The target is Mannosyltransferase OCH1 from Enterobacterales.

Target sequence: MNIPKVIHMVWIGDESRRPDTLINSWRDKNPEWKIKVWGNRELAETRWINHAHINSMKPRSLAGVADMMRYEILLREGGFAVDADTCCIRPLADWLFDSQVCVAWENEIIRPGVLANGYLAAEPEAALISEVILTIKNKPSVVDNLPWITTGPKTLTDTVNRLNYANITRWPSHYFIPHHFTGTKYLGNGNIFAYQLWGSTRDINDQLADIAL

Starting nanobody, numbered sequentially along the chain: QVQLVESGGGLVQAGGSLRLSCAASGFTHRFQVMAWFRRAPGKEREFVAAIDWDDGSTYYTDSVKGRFTISRDHAKNTVSLQMNSLRPEDTAVYYCARTVMYISIESEESYRYWGQGTRVTVSA

Predicted starting complex, target first:
Amino acid sequence: MNIPKVIHMVWIGDESRRPDTLINSWRDKNPEWKIKVWGNRELAETRWINHAHINSMKPRSLAGVADMMRYEILLREGGFAVDADTCCIRPLADWLFDSQVCVAWENEIIRPGVLANGYLAAEPEAALISEVILTIKNKPSVVDNLPWITTGPKTLTDTVNRLNYANITRWPSHYFIPHHFTGTKYLGNGNIFAYQLWGSTRDINDQLADIAL
Amino acid sequence: QVQLVESGGGLVQAGGSLRLSCAASGFTHRFQVMAWFRRAPGKEREFVAAIDWDDGSTYYTDSVKGRFTISRDHAKNTVSLQMNSLRPEDTAVYYCARTVMYISIESEESYRYWGQGTRVTVSA
Repeated sequence: MNIPKVIHMVWIGDESRRPDTLINSWRDKNPEWKIKVWGNRELAETRWINHAHINSMKPRSLAGVADMMRYEILLREGGFAVDADTCCIRPLADWLFDSQVCVAWENEIIRPGVLANGYLAAEPEAALISEVILTIKNKPSVVDNLPWITTGPKTLTDTVNRLNYANITRWPSHYFIPHHFTGTKYLGNGNIFAYQLWGSTRDINDQLADIAL
Repeated sequence: QVQLVESGGGLVQAGGSLRLSCAASGFTHRFQVMAWFRRAPGKEREFVAAIDWDDGSTYYTDSVKGRFTISRDHAKNTVSLQMNSLRPEDTAVYYCARTVMYISIESEESYRYWGQGTRVTVSA
């Protein structure tokens, strides 16, 4: 079983501000890939495993809601889930997707050991993804700390480490995150496939639709 | 490798009973919905029954309520359909189906994985 060639993005909230130019950068560079954007209708109409935590997170952070949606989308469909505030600059290479789960480091210099759930690929039914979903389901609350801790990178990282998960590829951060929101650059020795604009972290979500590429 | 294998089909007289079984493999079994669909000769495939693996909630099409019982066995990773008081109109190929997430539990488009089917014939 292989990682299906489908790119998933979540954009919920104000869909009139959806960054279509950024989303289309992925479509344009990867014509063999299907692009699926999950919006407000899909959030409302789907029976989510973590519906209770999604409901409690909605008034706090749509990014945290998107985290939980992303894991469940990957569990069902597999593919490559990316944040919608990202720009693809090079076609995805098949060799990127050589494990059951593939994920980027966030930044090996500033945040060593933290995985970025904004670039997460998996086969359908991957055991790691199921365990992340279960870990979240078993929390008494997802709103008792910041979303990156309760649903995002820290939860993913802690789950991978707790399981000592073997069938995982960890990409150098510069493949997808050459520019960290702290200002740190890490360009590595070559391959850069995309970069992140950090829309929610930088409070520029309203401006993403206006970016010229 | 995700596989669903049905068994238990056959020929039975009207008023009789059959038990269908579906063996599932290659899954994380905690987060799933398993269902039975059927296709009668000359008809479209239709929903029969479903069970949510986690909480055990069951769903049935109206024509089988009170006659069919869907059940799950966590240890064997199987779902079963006990079919009682069978009628000739229950004659069909019965398919096991699985999904981890759905919009409509009765819609075949919700189900990602399917078995090959097992034939049930109910004679008058």

All structures and binding changes here come from computation, not experiment.

## Candidate 1: R30W and I103N

Together, R30W and I103N are predicted to weaken binding relative to the starting nanobody, the first parent. There, R30 in CDR1 only grazes target L134, while I103 in CDR3 rests against target E45. The candidate has no reliable pose, so neither mutation can be singled out, and both are dropped.

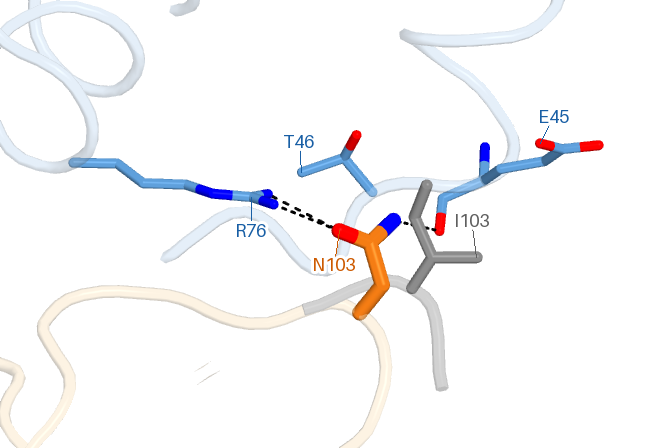
I103N is shown with the old side chain gray, the new one orange, and target E45, T46 and R76 blue. These views use one predicted model apiece and draw its polar contacts as dashes; a bond that most other predictions lack is treated as absent in the text.

## Candidate 2: M101E

In the model, the M101E variant seems to bind less strongly than the parent. M101 in CDR3 nestles among target W38, T46, W48, E72 and R76, and its backbone hydrogen-bonds to R76. The candidate's pose is uncertain, but burying a negative charge beside tryptophans and another glutamate is probably costly. Methionine stays.

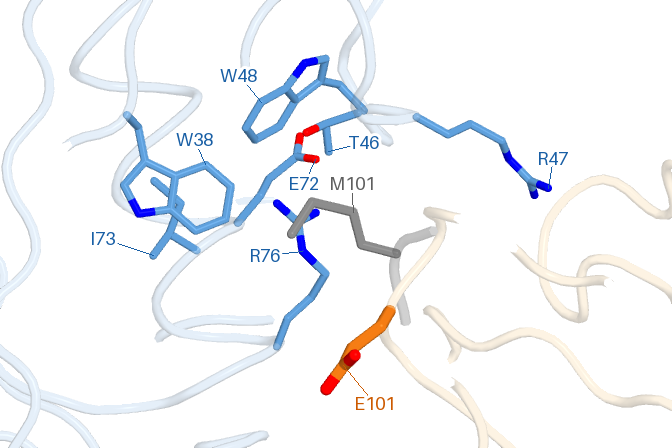
M101E is shown among target residues including W38, W48, E72 and R76.

## Candidate 3: D54Q

If the binder acquires D54Q, the complex is expected to be far more stable. D54 in CDR2 forms a salt bridge with target K137, whereas the longer, neutral glutamine hydrogen-bonds to that lysine and also reaches target I49.

Elsewhere, binder D52 and D55 gain salt bridges to target R47, binder M101 adds target I73, and binder F31 loses target S130. Removing one charge from this acidic loop may help it settle against the target. D54Q is carried forward in the new parent.

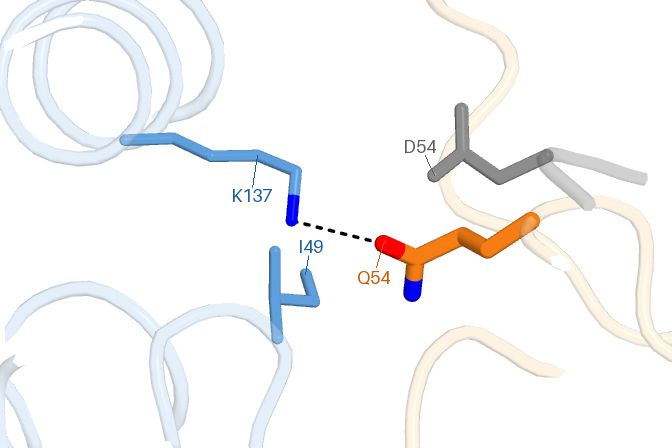
D54Q is shown beside target I49 and K137.

## Candidate 4: R98Y

The predicted effect of R98Y is to weaken binding greatly. R98 in CDR3 makes a salt bridge with target E125, which a neutral tyrosine cannot reproduce. That loss is a plausible cause, although the candidate cannot be placed with confidence. The parent keeps R98.

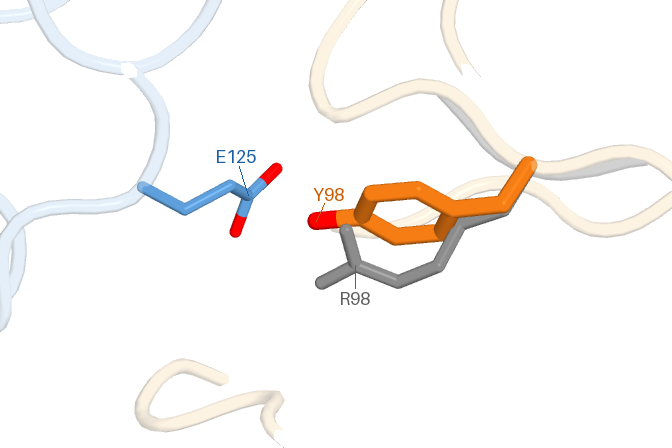
R98Y is shown near target E125, with the variant laid onto the parent's pose.

## Candidate 5: H29F and M101G

The variant with H29F and M101G appears, by computation, to bind far less strongly than the parent. H29 in CDR1 touches target L75 and S130 and hydrogen-bonds to target E125. Phenylalanine's ring cannot make that bond, and glycine removes the whole side chain that binder M101 sets against target W48 and its neighbours. Either loss could matter, and no dependable pose emerges. Neither mutation is kept.

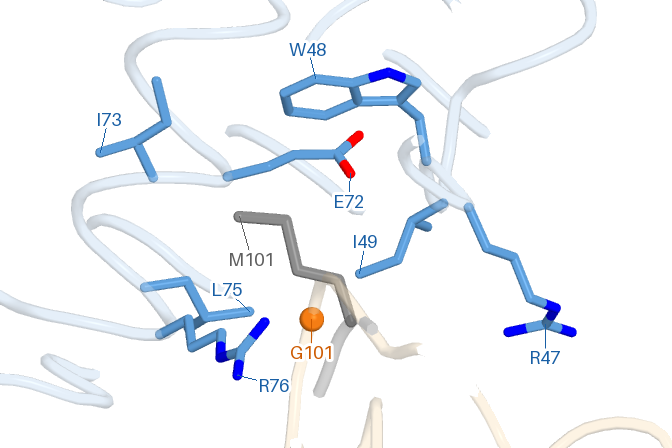
M101G is shown with target residues including W48, E72, I73 and R76.

## Candidate 6: T28A and D52S

With T28A and D52S, the modelled complex becomes much less stable. T28 in CDR1 lies against target A127 and D52 in CDR2 pairs with target R47, but neither smaller replacement holds a lasting contact.

Binder D55 also loses its bridge to target R47, binder Q54 its hydrogen bond to target K137, and binder F27 its contact with target E125. New packing by binder R30, V100 and R112 apparently fails to compensate, and the parent stands.

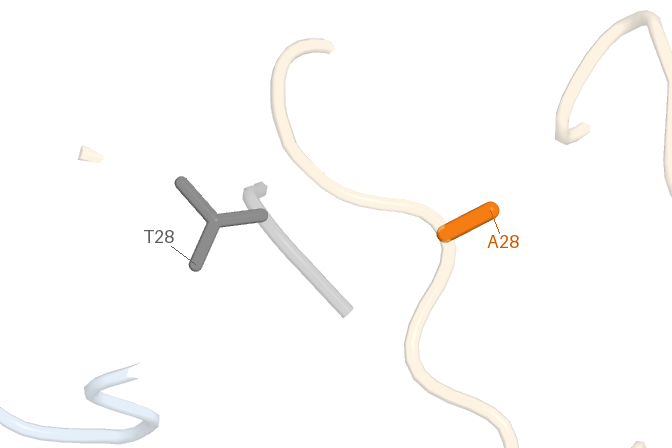
T28A is shown with the parent laid onto the new pose and no target residue near enough to draw.

## Candidate 7: D55E

D55E is computed to weaken binding. Either acid at this CDR2 position forms a salt bridge with target R47. With glutamate, however, binder D52 loses its own bridge to that arginine, and binder Q54 no longer hydrogen-bonds to target K137. The extra methylene may unsettle the loop even though charge is conserved. D55 is retained.

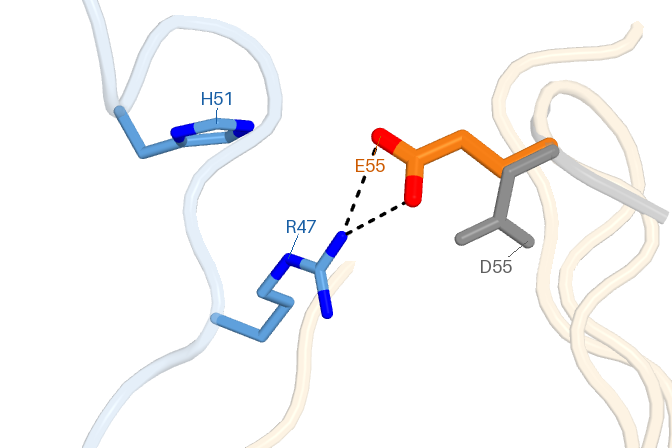
D55E is shown beside target R47 and H51.

## Candidate 8: Y102F

The prediction suggests that the Y102F variant binds about as strongly as the parent. Both residues at this CDR3 position lie against target R47 and share a backbone-to-backbone hydrogen bond with it. Neither interaction needs the tyrosine hydroxyl, which probably explains the tolerance. With no clear gain, Y102 stays.

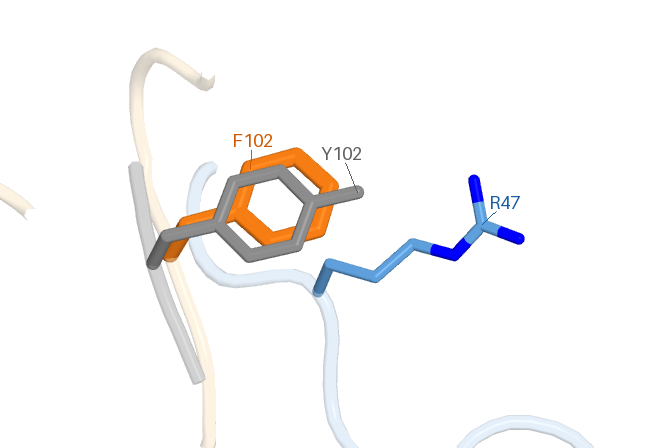
Y102F is shown beside target R47.

## Candidate 9: F31G and Y102N

Should the binder take on F31G and Y102N, the complex is predicted to be far less stable. F31 in CDR1 covers a largely hydrophobic patch of target I49, I133, L134 and K137, while binder Y102 leans on target R47. Removing both rings probably sacrifices much of this packing, but the pose is unreliable and their separate costs are unknown. Both mutations are discarded.

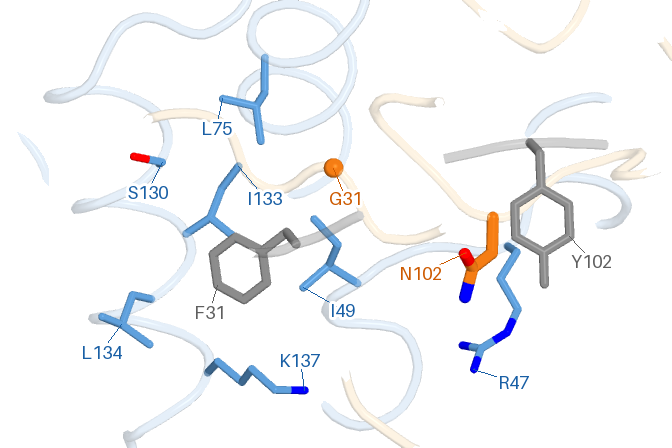
F31G and Y102N are laid onto the parent's pose, near target residues including R47, I49, I133 and L134.

## Candidate 10: F27Q

The expected effect of F27Q is weaker binding. The ring of F27 in CDR1 sits against target E125, whereas glutamine finds no stable partner. Binder H29 also lets go of target E125 and S130, and binder D52 of target R47, although binder R30 and V100 gain some packing. The ring may help position CDR1, and the parent keeps it.

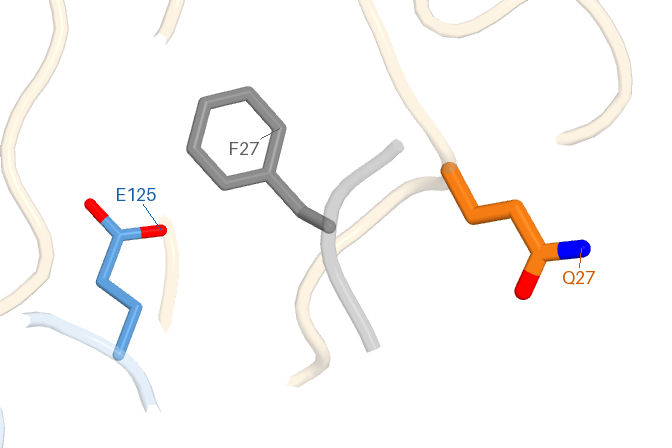
F27Q is shown beside target E125.

## Candidate 11: F31I and I103N

As modelled, the variant with F31I and I103N binds far less strongly than the parent. Binder I31 stays on the hydrophobic patch, trading target K137 for L75 and S130. Binder N103 leaves target E45, touches target T46 and hydrogen-bonds to the backbone of target R47.

The pose also shifts. Binder V100, Y102 and R112 gain contacts, but binder F27, Q54 and D55 lose their links to target E125, K137 and R47, respectively. Reasonable local contacts may thus come at the expense of the wider fit. Neither mutation is adopted.

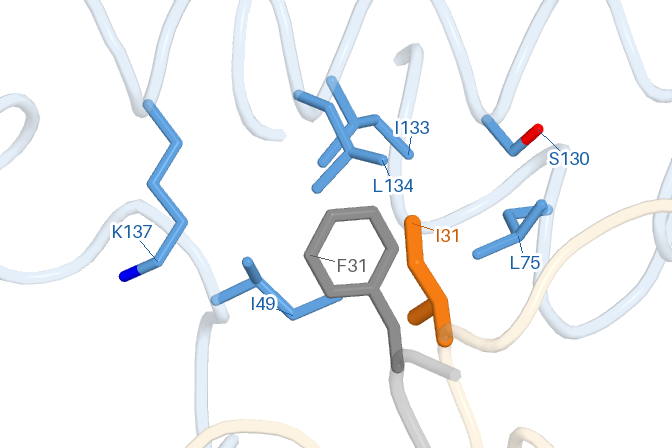
F31I is shown with target I49, L75, S130, I133, L134 and K137.

## Candidate 12: M101Y and Y102F

Combining M101Y with Y102F sharply weakens predicted binding. In the parent, M101 fills the pocket around target W48, and binder Y102 lies along target R47. The candidate lacks a trustworthy pose, but Y102F alone changes little, so suspicion falls on M101Y. A rigid ring may not fit where flexible methionine does. The parent is unchanged.

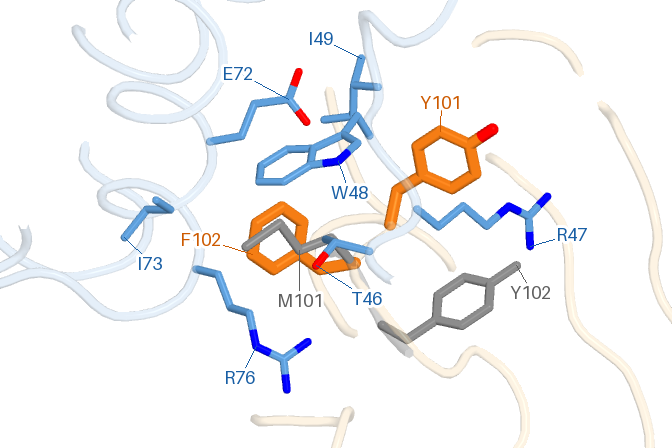
M101Y and Y102F are shown with target residues including R47, W48, E72 and R76.

## Candidate 13: E109Q

The E109Q variant seems, in the prediction, to bind much less strongly than the parent. E109 in CDR3 only brushes target R76, and the candidate cannot be positioned reliably, so the contacts do not explain a loss this large. The charge might support the loop's shape or attract the arginine from a distance. E109 stays.

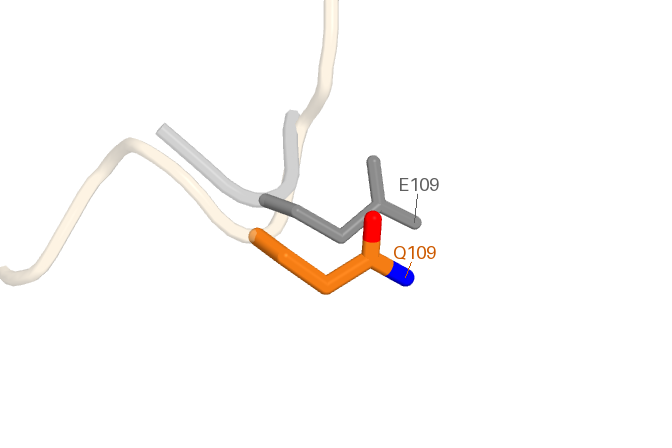
E109Q is shown with no target residue close enough to draw.

## Candidate 14: M101F and Y113F

Once the binder carries M101F and Y113F, both in CDR3, the computed complex is far less stable. The first puts a ring where methionine meets target W38 and W48, and the second strips the hydroxyl from a tyrosine resting on target E125. Crowding in the pocket would agree with the M101Y candidate, but the pose is uncertain and Y113F may contribute. Both are set aside.

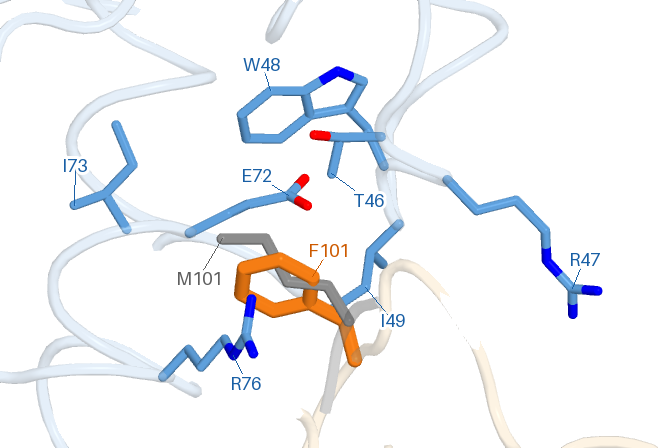
M101F is shown among target residues including T46, W48, E72 and R76.

## Candidate 15: M101I and S110E

Together, M101I and S110E are predicted to strengthen binding greatly. Like methionine, binder I101 contacts target T46, W48, E72 and R76 and keeps the backbone hydrogen bond to R76, but it exchanges target W38 and I73 for I49. Further along CDR3, S110 hardly reaches target R76, whereas E110 forms a salt bridge with it.

A compact hydrophobic side chain and a new charge pair could each help, but neither mutation is tested alone. Both are carried forward.

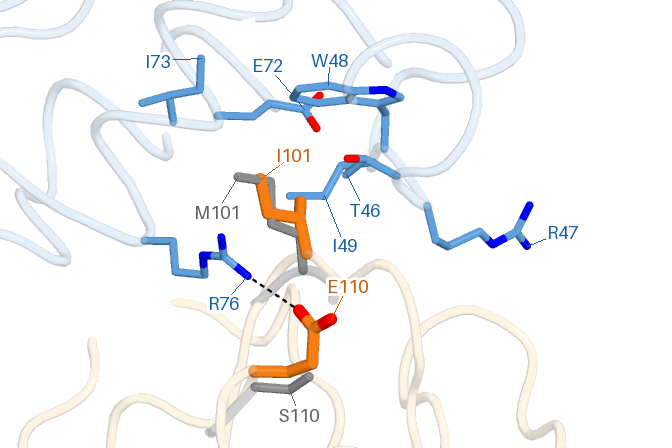
M101I and S110E are shown with target residues including W48, I49, E72 and R76.

## The final design and what the target favors

The best design overall carries D54Q, M101I and S110E, and is predicted to bind far more strongly than the starting nanobody.

Final sequence: QVQLVESGGGLVQAGGSLRLSCAASGFTHRFQVMAWFRRAPGKEREFVAAIDWQDGSTYYTDSVKGRFTISRDHAKNTVSLQMNSLRPEDTAVYYCARTVIYISIESEEEYRYWGQGTRVTVSA

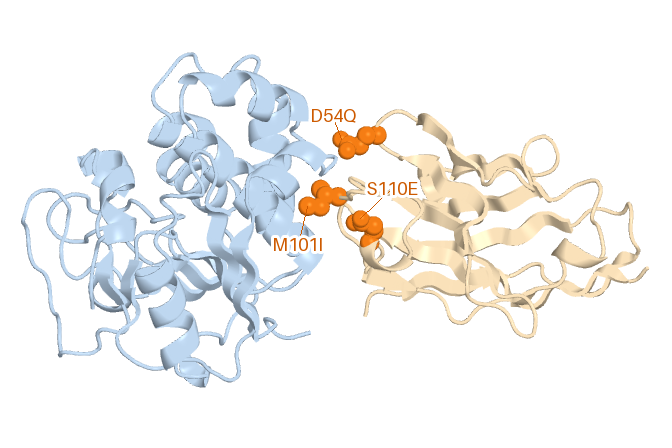
The final complex is shown with the target pale blue, the binder pale orange, and the side chains from D54Q, M101I and S110E as orange spheres.

In CDR3, the predictions favor an aliphatic side chain at position 101 for the pocket around target W48, with isoleucine doing best alongside a glutamate at 110 that pairs with target R76. They also favor keeping binder R98 opposite target E125, binder I103 against target E45 and T46, and binder E109 despite its scant contact. Either tyrosine or phenylalanine serves at binder position 102.

In CDR1, they favor phenylalanine at 31 on the patch around target I49, I133 and L134, with binder F27 and H29 meeting target E125. In CDR2, they prefer glutamine at 54 for target K137 and aspartate at 55 for target R47.

The changes to avoid, though several are seen only in pairs, are an acid, a glycine or a ring at binder position 101, loss of the CDR1 phenylalanines, and mutations that loosen CDR2's polar contacts.